# Substitutions in an antibody Fv against a DUF6898 protein

A glutamate sits among leucines on a helix of the target, a DUF6898 domain-containing protein from Rhodospirillales. Its charged tip can accept hydrogen bonds, while its carbon stem can lie against nonpolar neighbours. All structures and outcomes described here were computed from predicted complexes and their interfaces, and none was measured.

Target sequence: MAGDIDVGEVLFEFIRVGNAVKVTAFHVPTLTEISIVGARGASEAHLKLLGLKRLEYVLAKQRGEG

Starting Fv: VH: QVQLVQSGAEVKKPGASVKVSCKASGYTFTNHGINWVRQATGQGLEWMGGMIPIFDIIGYAQKFQGRVTMTTNTAISTAYMELSSLRSEDTAVYYCVRELPLGPISLGNGVYDPWGQGTLVTVSS VL: QSVLTQPPSASGTPGQRVTISCSGSSSIGDDTKISWYQQLPGTAPKLLIYSNNKRPSGVPDRFSGSKSGTSASLAIGGLQSEDEADYYCAAPDENVALLVVFGGGTRLTVL

Binder residues carry HC or LC for the heavy or light chain, and numbering runs sequentially along each chain.

In the starting model, the third HC loop, CDR-H3, covered that glutamate, target E56. HC F55 and HC I57 of CDR-H2 met the earlier part of the helix, as did LC A97 and LC L98, while CDR-H1 faced the target's N-terminal loop. Each round compared one substitution with the best design so far, called the reference.

## Round 1: HC L107->N

Asparagine replaced HC L107, a CDR-H3 residue resting against target L52, K53 and E56. One would expect this variant to bind far more weakly than the reference. It could not be placed reliably on the target, but a polar amide is plausibly a poor partner for leucine and the carbon stems of lysine and glutamate.

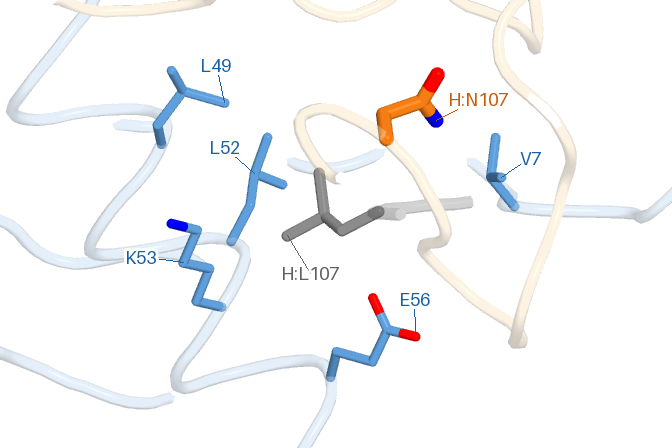
HC L107->N is shown with the old side chain in gray, the new one in orange, and target residues, including L52, K53 and E56, in blue. In every panel, a dashed line is a polar contact in that particular model; the text goes by what most predictions agree on, which may be fewer bonds.

## Round 2: HC I105->H

Histidine replaced HC I105 in CDR-H3, which touched target V7, L52, L55 and E56 and made a backbone hydrogen bond with E56. The complex was predicted to form much less readily. No dependable arrangement emerged, and the polar ring may have suited this largely aliphatic patch poorly.

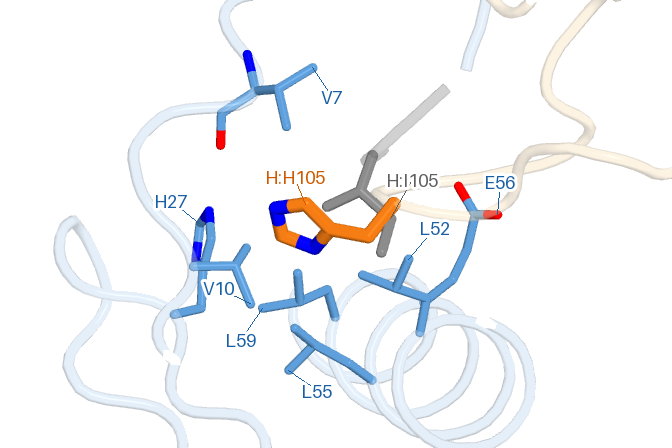
HC I105->H is laid onto the earlier pose, near target V7, L52, L55 and E56.

## Round 3: HC G103->Q

HC G103 in CDR-H3, which only grazed target M1, I5 and E56, became glutamine. The result was a predicted loss of affinity. The new contacts were uncertain. Glycine permits backbone angles that other residues resist, so the substitution may have disturbed the loop's shape.

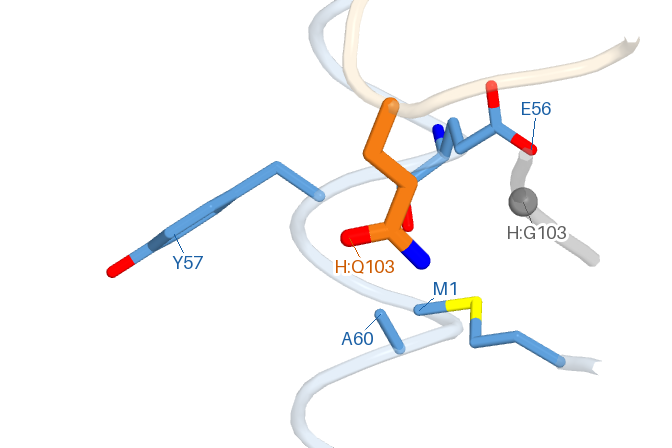
HC G103->Q is overlaid on the earlier pose, with target M1, E56, Y57 and A60.

## Round 4: HC N31->L

Leucine replaced HC N31 in CDR-H1, which hydrogen-bonded to the backbone of target I5 and leaned on target V7. Following this substitution, the Fv was expected to bind less tightly. The model left its position unsettled, but leucine's side chain cannot form hydrogen bonds, which offers a likely explanation.

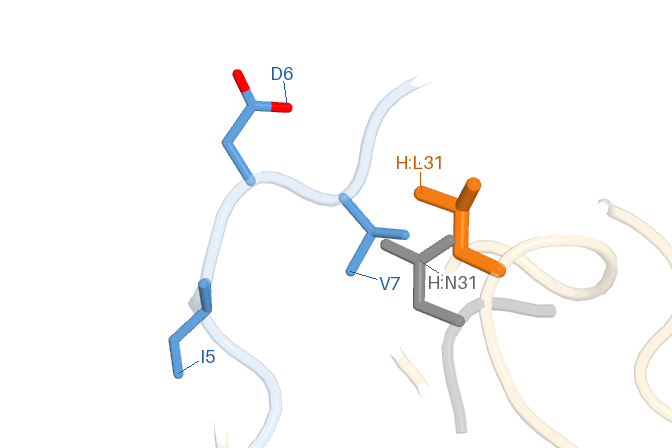
HC N31->L appears beside target I5, D6 and V7.

## Round 5: HC G103->P

HC G103, at the fringe of target M1, I5 and E56, was next changed to proline. This yielded a far looser predicted binder. No trustworthy complex was obtained. Proline restricts the backbone and removes its amide hydrogen, either of which could upset a turn built around glycine.

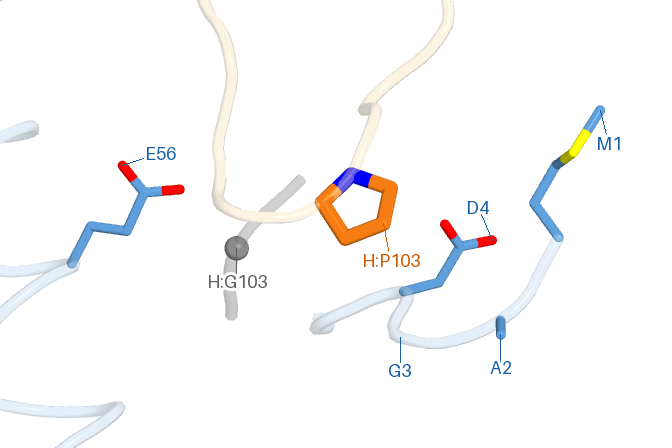
HC G103->P is shown with target M1 through D4 and E56.

## Round 6: HC P104->R

Arginine replaced HC P104, whose ring lay against target E56 from within CDR-H3. Of the two designs, the better predicted binder was the reference. A salt bridge to the glutamate might have seemed possible, but the variant had no reliable placement to support one. Losing proline's rigidity may have mattered more than adding charge.

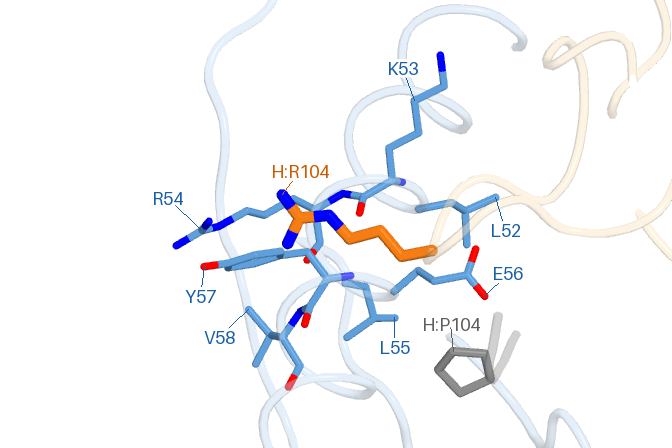
HC P104->R is superposed on the earlier pose, alongside target L52 through V58.

## Round 7: HC G103->N

Asparagine took the place of HC G103, with its faint contacts to target M1, I5 and E56. One would expect much weaker binding from this variant. Its contacts could not be established. Asparagine often tolerates glycine-like backbone angles, so the losses with glutamine, proline and asparagine together suggested either very demanding geometry or little room for a side chain.

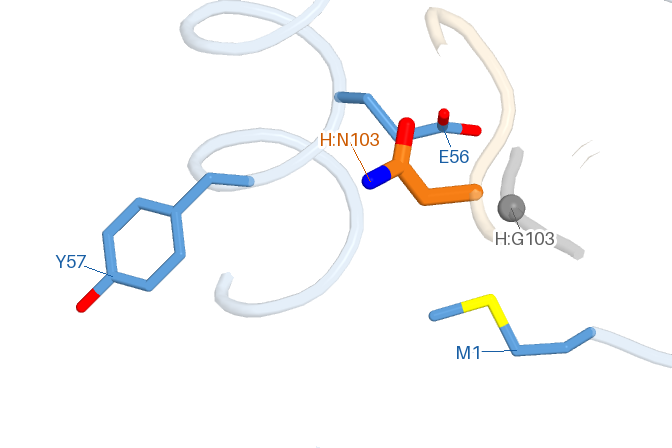
HC G103->N is laid onto the earlier pose, near target M1, E56 and Y57.

## Round 8: HC P101->S

HC P101 in CDR-H3, which brushed target M1 and I5, became serine. The complex was predicted to form less readily, and the starting design remained the reference. The variant's placement was doubtful, and such light original contacts hardly explained the loss. The proline may have braced the loop.

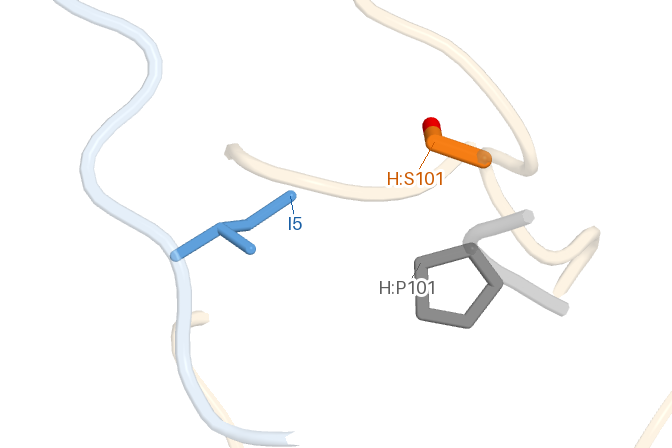
HC P101->S is overlaid on the earlier pose, beside target I5.

## Round 9: HC T28->L

Leucine replaced HC T28, a CDR-H1 residue that only just reached target D4. The variant showed a predicted gain in affinity and became the reference. HC L28 lay against target D4 and formed a backbone hydrogen bond with it. The longer side chain probably helped the two loops settle together, bringing the backbone within bonding distance.

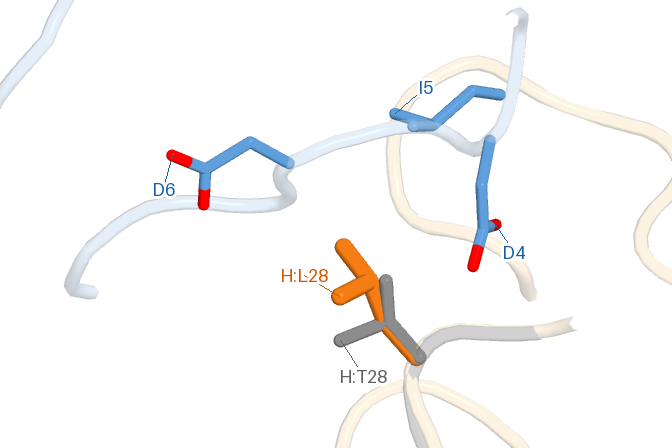
HC T28->L appears with target D4, I5 and D6.

## Round 10: HC P104->K

Lysine replaced HC P104, which in the new reference touched target E56, L59 and A60. Following this substitution, the Fv was expected to bind far less tightly. The model gave no firm picture of the complex. As with arginine, a long, flexible cation seemed a poor replacement for a compact ring, despite the nearby glutamate.

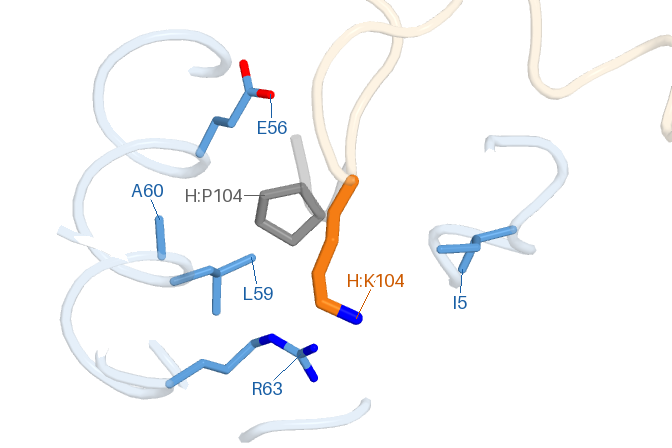
HC P104->K is shown near target E56, L59, A60 and R63.

## Round 11: HC L107->A

HC L107 was shortened to alanine. It had covered target L52, K53 and E56, and by now also made a backbone hydrogen bond with E56. The substitution yielded a looser predicted binder, whose contacts remained unresolved. Since both alanine and asparagine fell short, the position appeared to need bulk as well as nonpolar character.

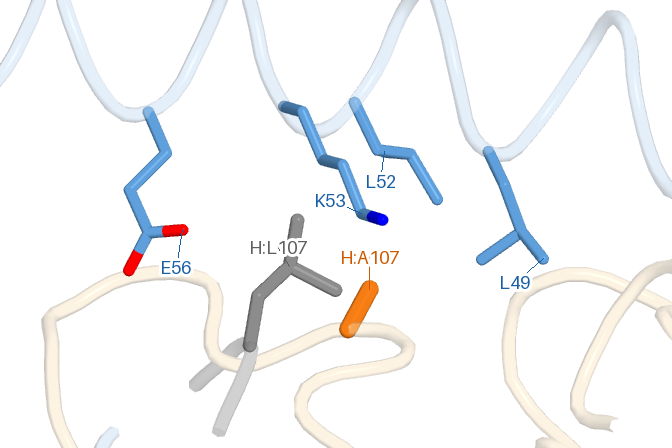
HC L107->A appears with target L49, L52, K53 and E56.

## Round 12: HC I105->L

HC I105, still against target V7, L52, L55 and E56, became its isomer leucine. Of the two designs, the better predicted binder was the variant, which was carried forward as the reference. HC L105 kept its contact with target L55 and E56, including the backbone hydrogen bond, and traded target V7 and L52 for L59. Moving the branch farther from the backbone may have improved the fit along the helix without introducing histidine's polarity.

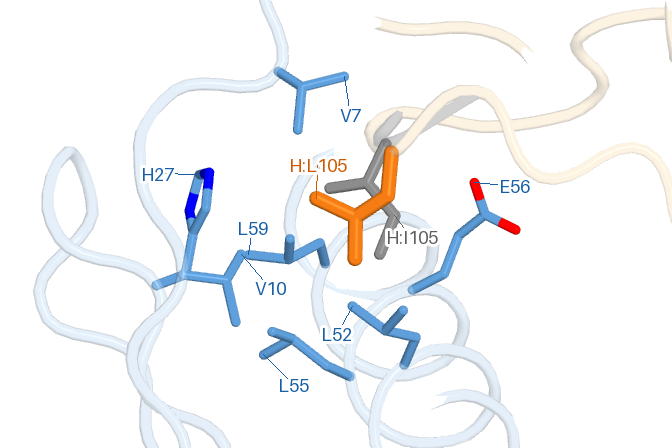
HC I105->L is shown among target V7, L52, L55, E56 and L59.

## Round 13: HC G108->P

Proline replaced HC G108, a CDR-H3 residue with no persistent target contact. One would expect this variant to bind more tightly, and it became the reference.

HC P108 rested on target L49. Elsewhere, HC N31 gained a hydrogen bond to the backbone of target V7, and HC H32 and HC P101 closed against target I5. HC P104 lost contact with target A60 and R63, and HC S106 lost a backbone hydrogen bond with target E56. The benefit could have come from the new nonpolar contact, a stiffer loop or the wider rearrangement.

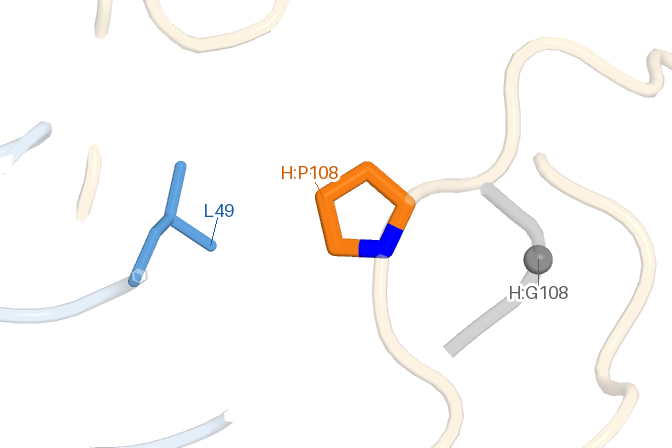
HC G108->P is shown beside target L49, with the old binder laid onto the new pose.

## Round 14: HC D56->Q

Glutamine replaced HC D56 in CDR-H2, which made a backbone hydrogen bond with target K48. The complex was predicted to form about as readily, and the reference kept its aspartate. HC Q56 preserved the same bond, suggesting that the negative charge contributed little despite the neighbouring lysine.

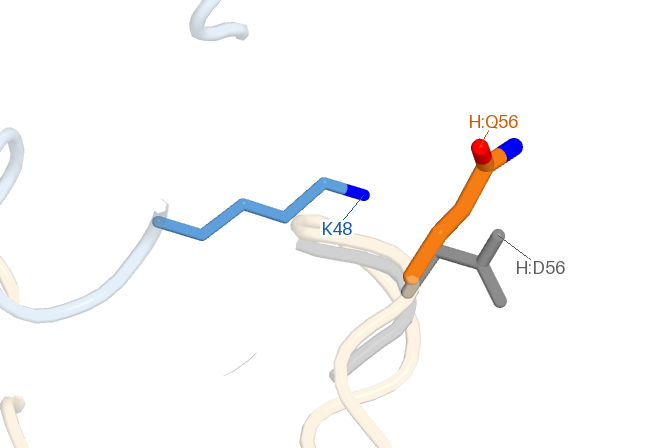
HC D56->Q appears next to target K48.

## Round 15: HC I54->A

HC I54, which lay against target V7 from CDR-H2, was trimmed to alanine. The result was a large predicted loss of affinity, so the reference stood. HC A54 had no lasting contact with the target. HC H32 and HC P101 also came away from target I5, and the HC N31 hydrogen bond moved from the backbone of target V7 to that of I5. The isoleucine had probably helped position the target's N-terminal loop for its other partners.

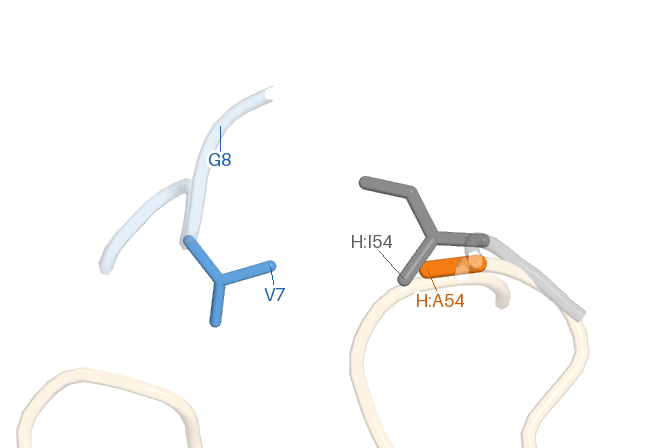
HC I54->A is shown with target V7 and G8.

## What the target wants from a binder

The best design combined HC T28->L, HC I105->L and HC G108->P. It was predicted to bind far better than the starting Fv, although its modelled interface was only moderately certain.

Final Fv: VH: QVQLVQSGAEVKKPGASVKVSCKASGYLFTNHGINWVRQATGQGLEWMGGMIPIFDIIGYAQKFQGRVTMTTNTAISTAYMELSSLRSEDTAVYYCVRELPLGPLSLPNGVYDPWGQGTLVTVSS VL: QSVLTQPPSASGTPGQRVTISCSGSSSIGDDTKISWYQQLPGTAPKLLIYSNNKRPSGVPDRFSGSKSGTSASLAIGGLQSEDEADYYCAAPDENVALLVVFGGGTRLTVL

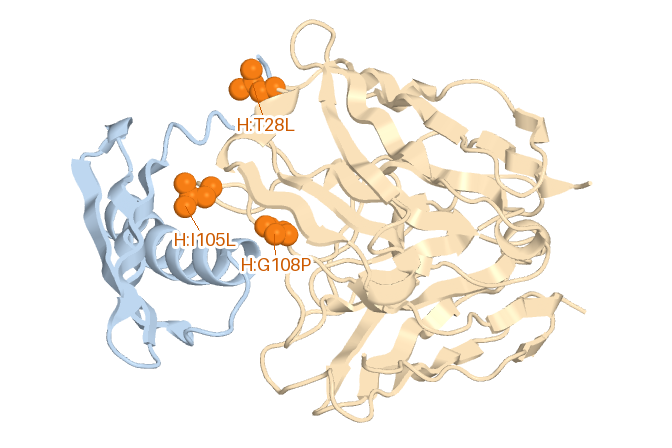
The whole final complex is shown with the target in pale blue, the binder in pale orange, and side chains that differ from the start as orange spheres.

Along the target helix, the predictions favored nonpolar side chains of the proper shape: leucine at HC 105 and HC 107, and proline at HC 104 and HC 108. Even target E56 was met by packing and backbone hydrogen bonding. At the target's N-terminal loop, they favored leucine at HC 28, a hydrogen-bonding asparagine at HC 31 and a bulky hydrophobic residue at HC 54. HC H32, HC F55, HC I57, LC A97 and LC L98 also lined the interface but were never varied, while HC 56 accepted aspartate or glutamine.

The predictions argued against polar residues at HC 105 or HC 107, trimming HC 54 or HC 107, and long positive side chains at HC 104. They also favored keeping HC P101 and HC G103, which seemed to serve the shape of CDR-H3. Replacing glycine with proline helped at HC 108 and hurt badly at HC 103, so loop stiffening is best judged one position at a time.